An aspartate sat on one of the target's helices, right beside a lysine, and the starting antibody met it with both hydrogen bonds and a negative charge of its own. The target was a stress-response A/B barrel domain-containing protein from Gammaproteobacteria, and the binder was an antibody Fv. Every structure and outcome here is a computed prediction, untested by experiment.

Target: MFHMLSCFNLKSGVTINDFQKALAILDAHLKDINMLYSTGNIGRRKRYRIMDTDDERSHEYFFVMTFSDLSQCDRSIEYVYSEEEPGYSIHRAVWTKVDNPIFICWEDI

Starting Fv: VH: EVQLVESGGGLVQPGGSLRLSCATSGFNISKYSMSWVRQAPGKGLVWIGEVNSRRDEANYTPSLKDQFTISRDNAKNTLYLQMNSLRAEDTAVYYCTRFYIIVDDDDVELTYYWGQGTLVTVSS VL: DIQMTQSPSSLSASVGDRVTITCRASQDIYSNLNWYQQKPGKAPKLLIYYANFLQSGVPSRFSGSGSGTDFTFTISSLQPEDIATYYCQQDYIGIWTFGQGTKLEIK

Predicted complex (target, then binder):
Amino acid sequence: MFHMLSCFNLKSGVTINDFQKALAILDAHLKDINMLYSTGNIGRRKRYRIMDTDDERSHEYFFVMTFSDLSQCDRSIEYVYSEEEPGYSIHRAVWTKVDNPIFICWEDI
Amino acid sequence: EVQLVESGGGLVQPGGSLRLSCATSGFNISKYSMSWVRQAPGKGLVWIGEVNSRRDEANYTPSLKDQFTISRDNAKNTLYLQMNSLRAEDTAVYYCTRFYIIVDDDDVELTYYWGQGTLVTVSS
Amino acid sequence: DIQMTQSPSSLSASVGDRVTITCRASQDIYSNLNWYQQKPGKAPKLLIYYANFLQSGVPSRFSGSGSGTDFTFTISSLQPEDIATYYCQQDYIGIWTFGQGTKLEIK
């Protein structure tokens, strides 16, 4: 499986519920068209003792999208950046709510 | 206005075949997956399967896979359910349903449209 | 194969009562759970999606909660028009599974 961690902060005036609703709709749509396997829960960063060793990132929220393979991820990315509706508006509804998103990808061994 | 209308239901003998249709209007059927769901009299809802918007491949409830075939004709905006080797337990109301995204500026909303259903009765 | 166990199978309550229906998934589905209302002779109607978001036009007395495997549907103050069968449905991975339904009746 291929995974993408999204790290983000919310824009001023945006609640985590606003973001969750937009993310739920993106998840439902991409699964519906076979361009996503699953979306994990949104997590909030906890500065756990000395184990939280990353002092470069200030992102408060995280979630993982999982794709069946790299090919599914490539098709999904091509679609959401293609300006094709409804994917264009659904994708914008998520990412216009955040500041400075960072994405980290990996593949299962 | 989005509308889904099932047709093709009726009385069929055990071992027979039947093809159901779901006519759609007010929307581009090729952009969304479409599903069939059935409900036996007095029983719960059972998902049969869907056809994906990006390819003609259908996904099925595993126990029903050998008996049913879902297809669509994008030019006619119509979804089909081919049913074979019918048995009494296949007596049900058959619904088509469709995933839909409502876009309003920067806001999106999810919904499902359902048809009114068509009755299939399998009886001698 | 994700199984949904819905409880109770039937329920009788008075107007104004708080009604609670539960749904348990056989595996973690995160928040990928929907709630439907079905009135006799009618197609199902979506009330709640993604465990707790109210569909547009649905009265605020309806609510949902939960994540993972355990989910709850609540009617805060039962109304006569709420007589229906209620279904949970998971859509986590490619295949839909419905709970067996809860038939709600007014005393």
């Amino acid at each position: 499986m291929f995974h993408m961690l999204s790290c983000f902060n919310l824009k001023s005036g945006v609640t985590i519920n606003d973001f969750q609703k937009a993310l739920a709709i993106l998840d439902a749509h991409l699964k519906d068209i076979n361009m996503l396997y699953s979306t994990g829960n949104i997590g909030r960063r906890k500065r756990y003792r000395i184990m939280d060793t990353d002092d470069e990132r200030s992102h408060e929220y995280f979630f993982v999208m999982t794709f069946s393979d790299l090919s599914q991820c490539d098709r999904s990315i091509e679609y959401v950046y293609s300006e094709e509706e409804p994917g264009y508006s659904i994708h914008r509804a998520v990412w216009t709510k955040v500041d400075n998103p960072i994405f980290i990808c990996w593949e299962d061994i | 206005e989005v509308q889904l209308v099932e047709s093709g239901g009726g009385l069929v003998q055990p071992g027979g075949s039947l093809r159901l249709s779901c006519a759609t209007s007010g929307f581009n059927i090729s952009k969304y997956s479409m599903s069939w769901v059935r409900q036996a009299p007095g029983k719960g809802l059972v998902w049969i399967g869907e056809v994906n918007s990006r390819r003609d491949e259908a996904n099925y409830t595993p126990s029903l896979k050998d008996q049913f075939t879902i297809s669509r004709d994008n030019a006619k905006n119509t979804l089909y359910l081919q049913m074979n080797s019918l048995r009494a337990e296949d007596t049900a109301v058959y619904y088509c349903t469709r995933f839909y995204i409502i876009v309003d500026d920067d806001d999106v909303e999810l919904t499902y449209y359902w048809g009114q259903g068509t009755l299939v009765t399998v009886s001698s | 194969d994700i199984q949904m166990t819905q409880s109770p199978s039937s329920l009788s309550a008075s107007v104004g009562d708080r009604v609670t229906i539960t749904c348990r998934a056989s595996q973690d589905i995160y928040s990928n759970l929907n709630w439907y209302q079905q009135k006799p002779g009618k197609a199902p109607k979506l009330l709640i999606y993604y465990a707790n978001f109210l569909q547009s036009g649905v009265p605020s007395r309806f609510s949902g909660s939960g994540s993972g495997t355990d989910f709850t549907f609540t009617i805060s103050s039962l109304q006569p028009e709420d007589i229906a069968t209620y279904y949970c449905q998971q859509d986590y991975i490619g295949i839909w599974t419905f709970g067996q339904g809860t038939k709600l009746e007014i005393k």

Numbering runs sequentially along each chain. Binder residues are marked heavy-chain or light-chain, and unmarked ones, such as that aspartate, D32, are the target's. Each variant was built from and compared with the incumbent, the best design so far.

The first variant, light-chain Y50->S and F53->W, sharply lowered predicted binding. In CDR-L2, the tyrosine had rested against A24 and the phenylalanine against Q20 and K21. The variant could not be placed reliably, so either shrinking one ring or enlarging the other may have spoiled the fit to this helix.

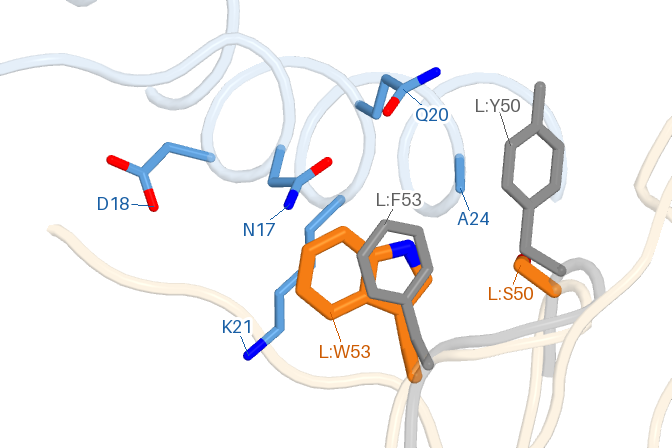
Light-chain Y50->S and F53->W near target Q20, K21 and A24, with old side chains gray, new ones orange and target residues blue. Each close-up shows one of several predicted models, with close polar atoms joined by dashes; only those that persist from model to model count as bonds in the text.

When heavy-chain S53->I was modeled with light-chain Y50->F and F53->W, the complex was strongly destabilized, and its arrangement became uncertain. Keeping a ring at light-chain 50 was not enough, though the bulkier isoleucine, replacing a serine that grazed I33, could also have contributed.

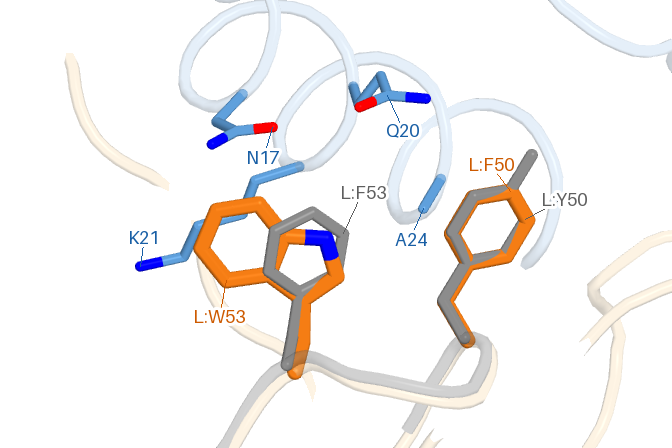
Light-chain Y50->F and F53->W near target Q20, K21 and A24.

With heavy-chain S33->K, I101->Q and L110->A, the predicted hold on the target was far looser than the incumbent's. The serine had hydrogen-bonded to D32, while the two CDR-H3 residues had covered I25, the isoleucine also reaching I90. No dependable model emerged, but losing hydrophobic cover and a short hydrogen-bond donor were both plausible costs.

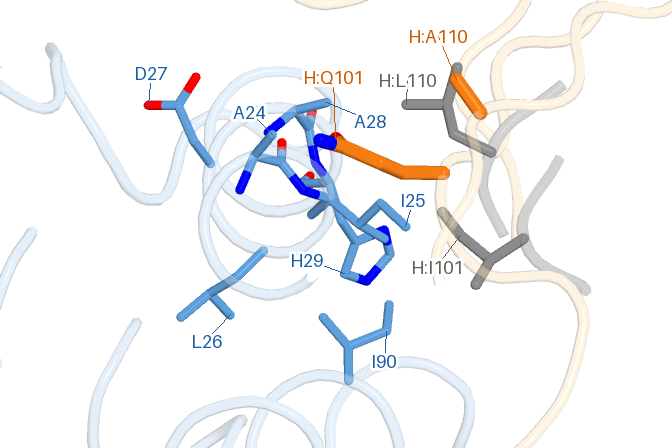
Heavy-chain I101->Q and L110->A, overlaid on the earlier pose, near target I25, A28 and I90.

Predicted binding under heavy-chain I101->T and light-chain F53->G was severely impaired. Threonine offered a hydroxyl to the greasy I25 and I90, and glycine left no side chain for Q20 and K21. Either might explain why no clear binding mode remained.

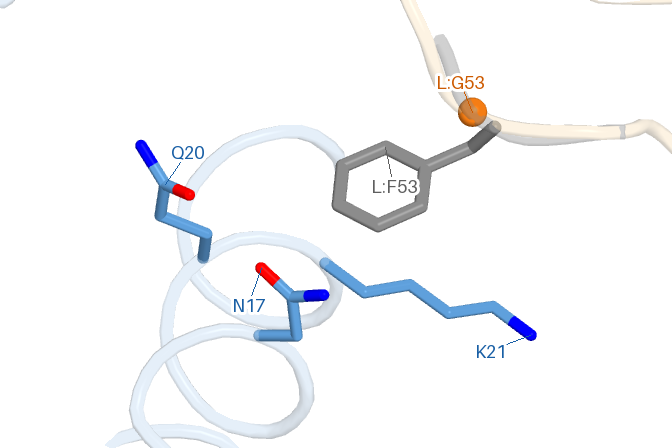
Light-chain F53->G, overlaid on the earlier pose, near target N17, Q20 and K21.

Heavy-chain D106->G kept predicted binding about steady. This CDR-H3 aspartate had only skimmed R92, A93 and K97, and glycine still brushed A93. The charge apparently contributed little in this pose, and the incumbent stayed.

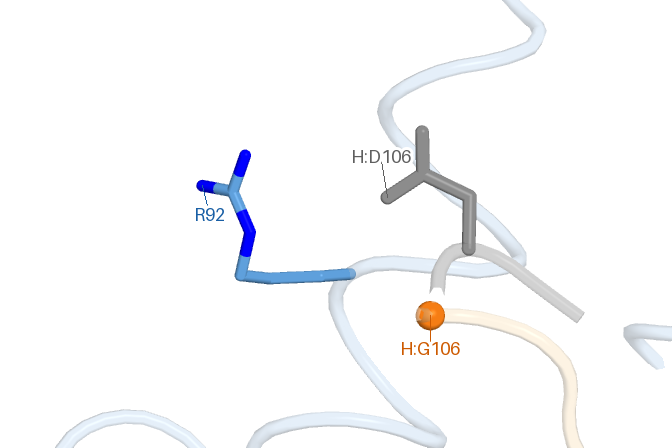
Heavy-chain D106->G near target R92.

Modeling heavy-chain N52->D and S53->L with light-chain Y49->R left the complex much less stable, with no trustworthy pose. The CDR-H2 asparagine had hydrogen-bonded to the backbone of D32 and leaned on I33. Aspartate there risked repelling D32, while the framework arginine put positive charge where tyrosine had grazed K21 and I25.

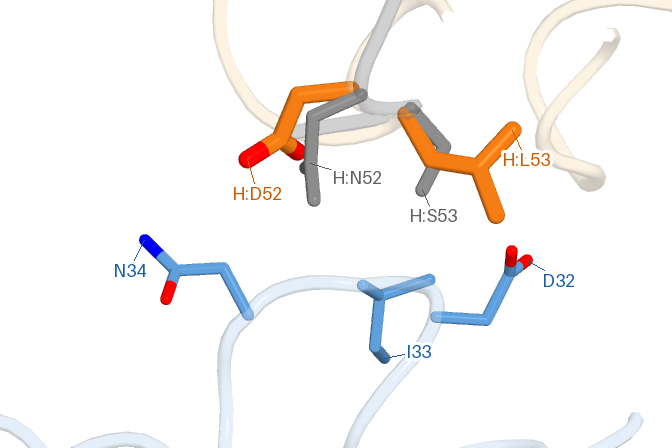
Heavy-chain N52->D and S53->L near target D32, I33 and N34.

Judged against the incumbent, the heavy-chain N52->D, D106->E and L110->Y variant had a looser predicted hold. Its placement was unresolved. An acid beside D32 was again a suspect, but so was a large tyrosine where leucine had fitted against I25.

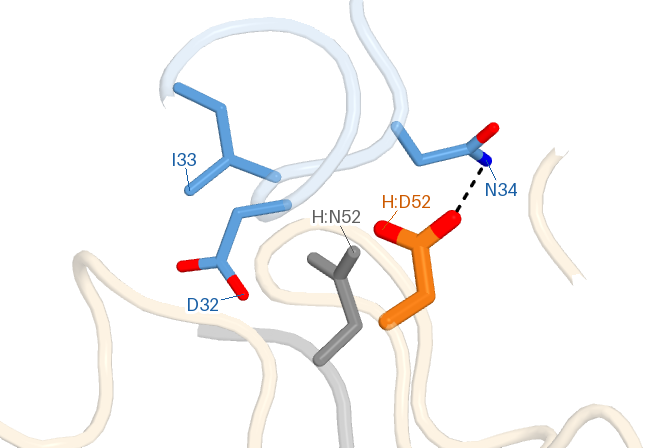
Heavy-chain N52->D near target D32, I33 and N34.

Under heavy-chain E50->Q and F99->V, modeled binding was roughly preserved. Glutamine removed a negative charge near D32, while valine gave up the ring's packing with A28, H29 and D32, only grazing the last. Heavy-chain R55 also came near the like-charged R75. Gains and losses may have canceled, and neither substitution was kept.

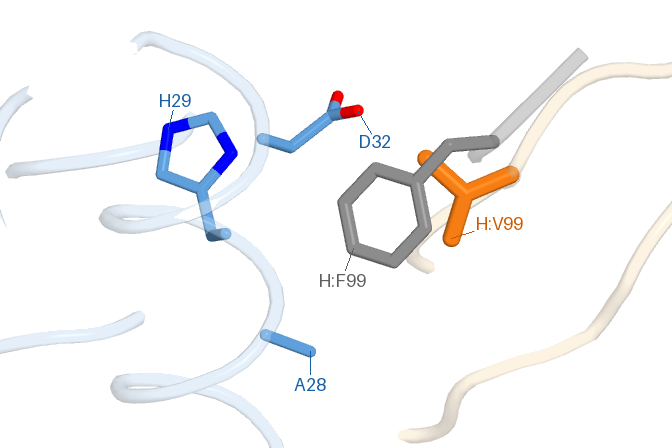
Heavy-chain F99->V near target A28, H29 and D32.

Heavy-chain Y32->N left predicted binding essentially level. The CDR-H1 tyrosine had lain against P86, whereas asparagine made no lasting contact. That packing seemed dispensable, but the incumbent remained.

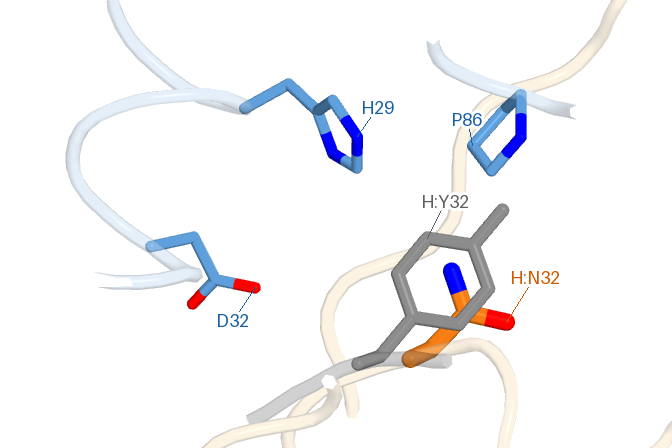
Heavy-chain Y32->N near target H29, D32 and P86.

When heavy-chain L110->Q and light-chain F53->H were modeled, the complex was greatly destabilized and could not be positioned with confidence. Both substitutions made a nonpolar contact more polar, one at I25 and the other along Q20 and K21, which probably suited these surfaces poorly.

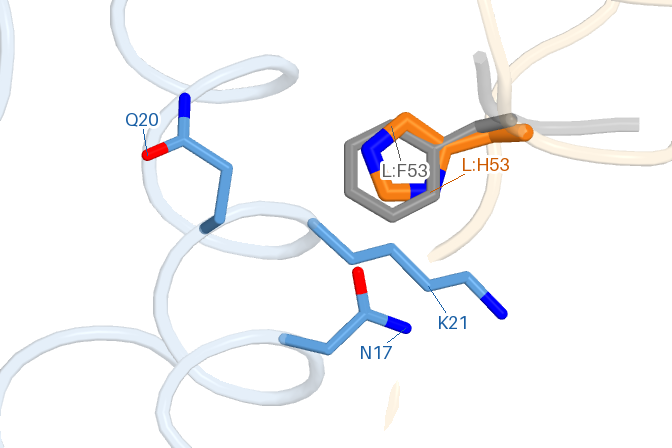
Light-chain F53->H near target N17, Q20 and K21.

The light-chain Y30->R variant's predicted hold was neither firmer nor looser than the incumbent's. In CDR-L1, tyrosine's packing against G40 and N41 gave way to glancing contacts with those residues and T39. The ring looked unnecessary, but arginine was not adopted.

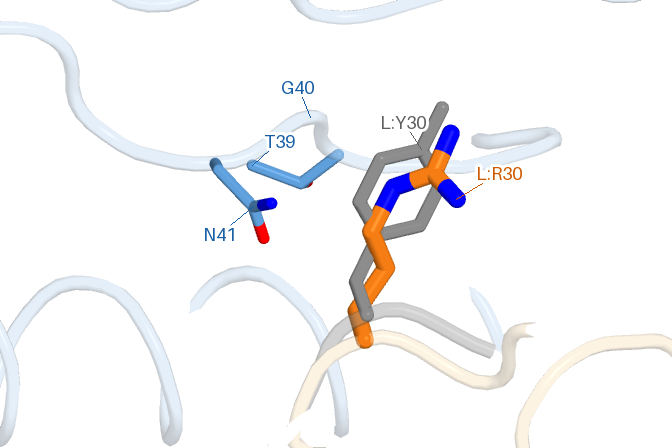
Light-chain Y30->R near target T39, G40 and N41.

Computed binding under light-chain N32->D was impaired. The CDR-L1 asparagine had hydrogen-bonded to K31, so an acid might have promised a salt bridge, yet no reliable pose resulted. Repulsion from nearby D27 was one possible reason.

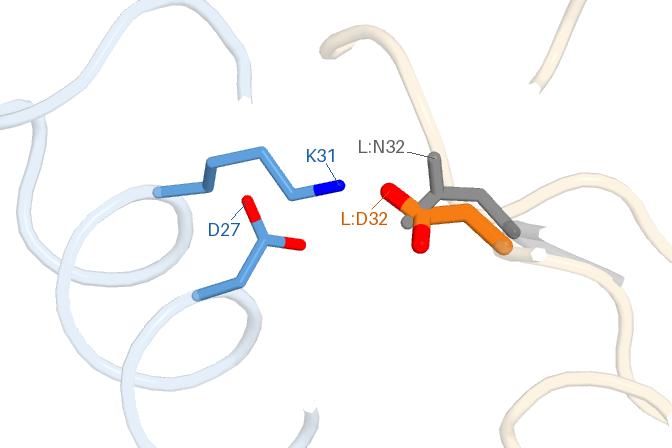
Light-chain N32->D, overlaid on the earlier pose, near target D27 and K31.

Heavy-chain F99->A with light-chain F53->W cut predicted binding steeply, leaving the geometry in doubt. Alanine removed the ring beside A28, H29 and D32, but valine had been tolerated there. Suspicion therefore leaned toward the tryptophan, present in two earlier large losses though never tested alone.

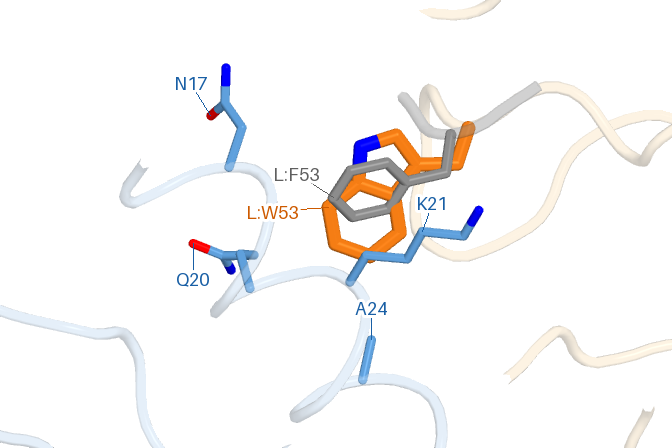
Light-chain F53->W near target Q20, K21 and A24.

When heavy-chain S53->A was modeled with light-chain Y30->Q and I93->H, the complex was stabilized. Alanine settled against I33, which serine had only grazed. Glutamine lightly touched T39, G40 and N41, and histidine kept the CDR-L3 contact with Y37. Heavy-chain V108 gained S89, while contacts from heavy-chain R54 to M35, heavy-chain L110 to I25 and light-chain D91 to K31 lapsed. No single substitution could be credited, and all three entered the new incumbent.

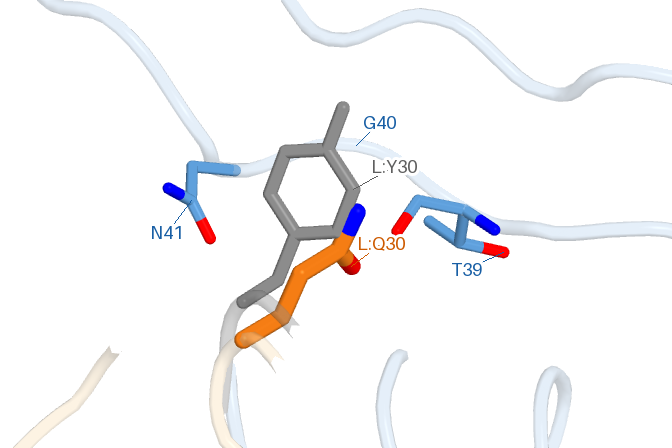
Light-chain Y30->Q near target T39, G40 and N41.

Against that incumbent, the heavy-chain F99->N variant had a firmer predicted hold. The ring's contacts with A28, H29 and D32 vanished, and asparagine made no steady replacement. Instead, heavy-chain N52 gained a hydrogen bond to D32, heavy-chain R55 bonded to its backbone, and heavy-chain R54 met I33. Heavy-chain S33 lost its backbone-mediated bonds to D32, and heavy-chain A53 left I33. A small polar residue may have let CDR-H2 settle better around the aspartate, and it was carried forward.

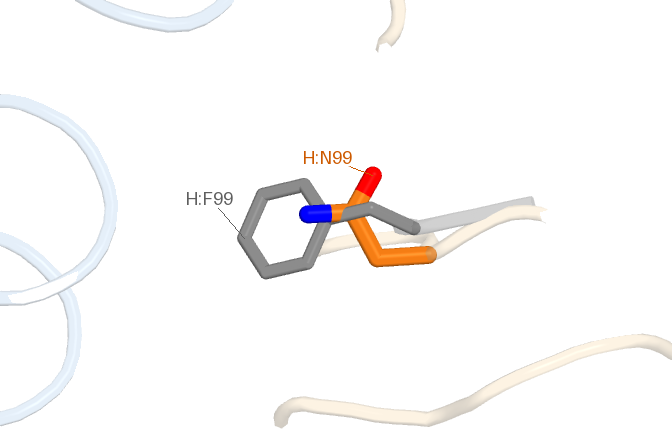
Heavy-chain F99->N, with the old binder overlaid on the new pose and no target residue close enough to draw.

Predicted binding under heavy-chain I101->V and light-chain N52->K was improved. Valine still covered I25 and I90, staying hydrophobic where glutamine and threonine had not. The CDR-L2 lysine just reached Q20, where asparagine had lacked a stable partner, and heavy-chain V108 lost a backbone hydrogen bond to K21. These contacts did not clearly explain the gain. Both substitutions joined the incumbent.

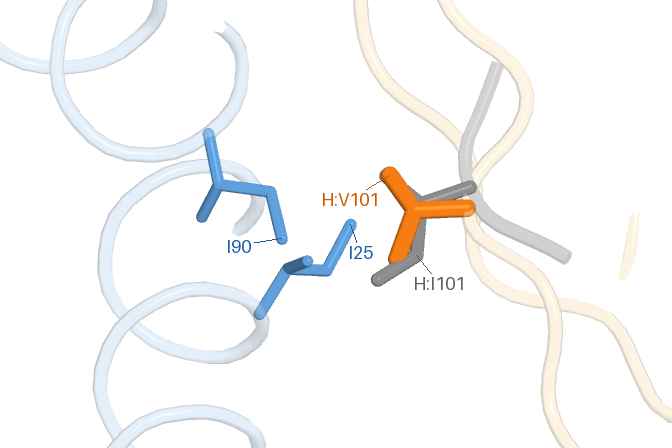
Heavy-chain I101->V near target I25 and I90.

Heavy-chain N99->L with V108->F greatly lowered predicted binding. Leucine restored packing with A28 and D32, but phenylalanine lay against S89 and A93, abandoning valine's contacts with A22 and I25. The pose shifted, altering how heavy-chain S33 met D32 and separating heavy-chain V103 from S89 and heavy-chain D106 from K97. The ring may have been too large for the space between helices, though leucine could have shared the blame.

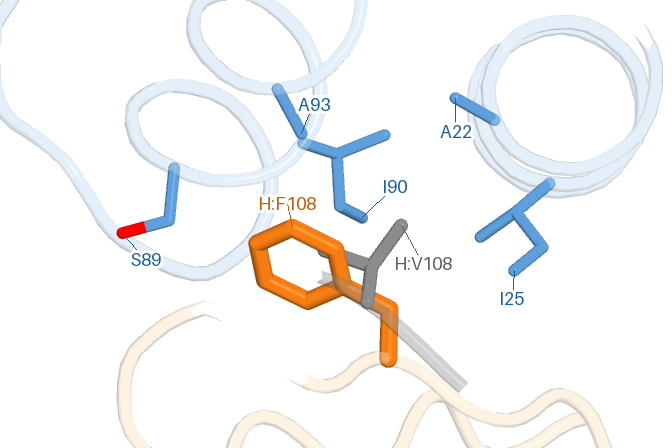
Heavy-chain V108->F near target A22, I25, S89, I90 and A93.

The best design overall thus carried heavy-chain S53->A, F99->N and I101->V with light-chain Y30->Q, N52->K and I93->H. It was predicted to bind far better than the start, with moderate confidence in its interface.

Final Fv: VH: EVQLVESGGGLVQPGGSLRLSCATSGFNISKYSMSWVRQAPGKGLVWIGEVNARRDEANYTPSLKDQFTISRDNAKNTLYLQMNSLRAEDTAVYYCTRNYVIVDDDDVELTYYWGQGTLVTVSS VL: DIQMTQSPSSLSASVGDRVTITCRASQDIQSNLNWYQQKPGKAPKLLIYYAKFLQSGVPSRFSGSGSGTDFTFTISSLQPEDIATYYCQQDYHGIWTFGQGTKLEIK

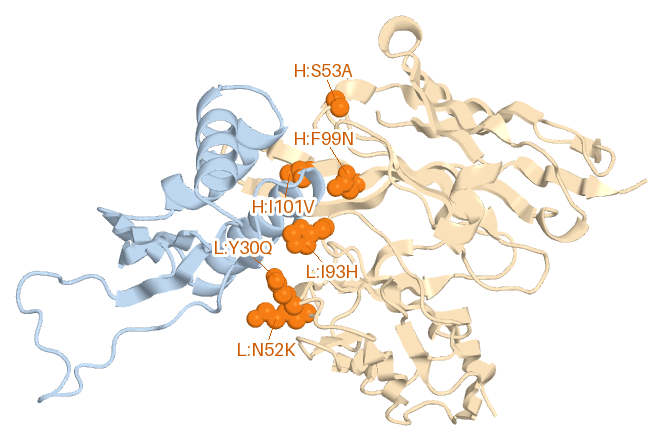
The final complex, with the target pale blue, the binder pale orange and side chains differing from the start as orange spheres.

For this target, the predictions favored compact hydrophobic side chains over I25 and its neighbors A22, I90 and A93, supplied by valines at heavy-chain 101 and 108 and leucine at heavy-chain 110. Light-chain Y50 and F53 covered the helix from Q20 to D27. Every variant altering light-chain F53 fared much worse, although each carried other substitutions.

Around the charged pair, the models favored hydrogen bonding: heavy-chain S33, N52 and R55 for D32, and light-chain Q30 and N32 for K31, with light-chain H93 against K31 and Y37. Heavy-chain 99 did better as asparagine than as phenylalanine, despite touching less. Salt bridges joined heavy-chain R54 to E84, heavy-chain E109 to K21 and heavy-chain D106 to R92, though the last position had tolerated glycine earlier.

The predictions argued against aspartate at light-chain 32 and, less directly, against aspartate at heavy-chain 52, polar or oversized residues facing I25, and tryptophan at light-chain 53.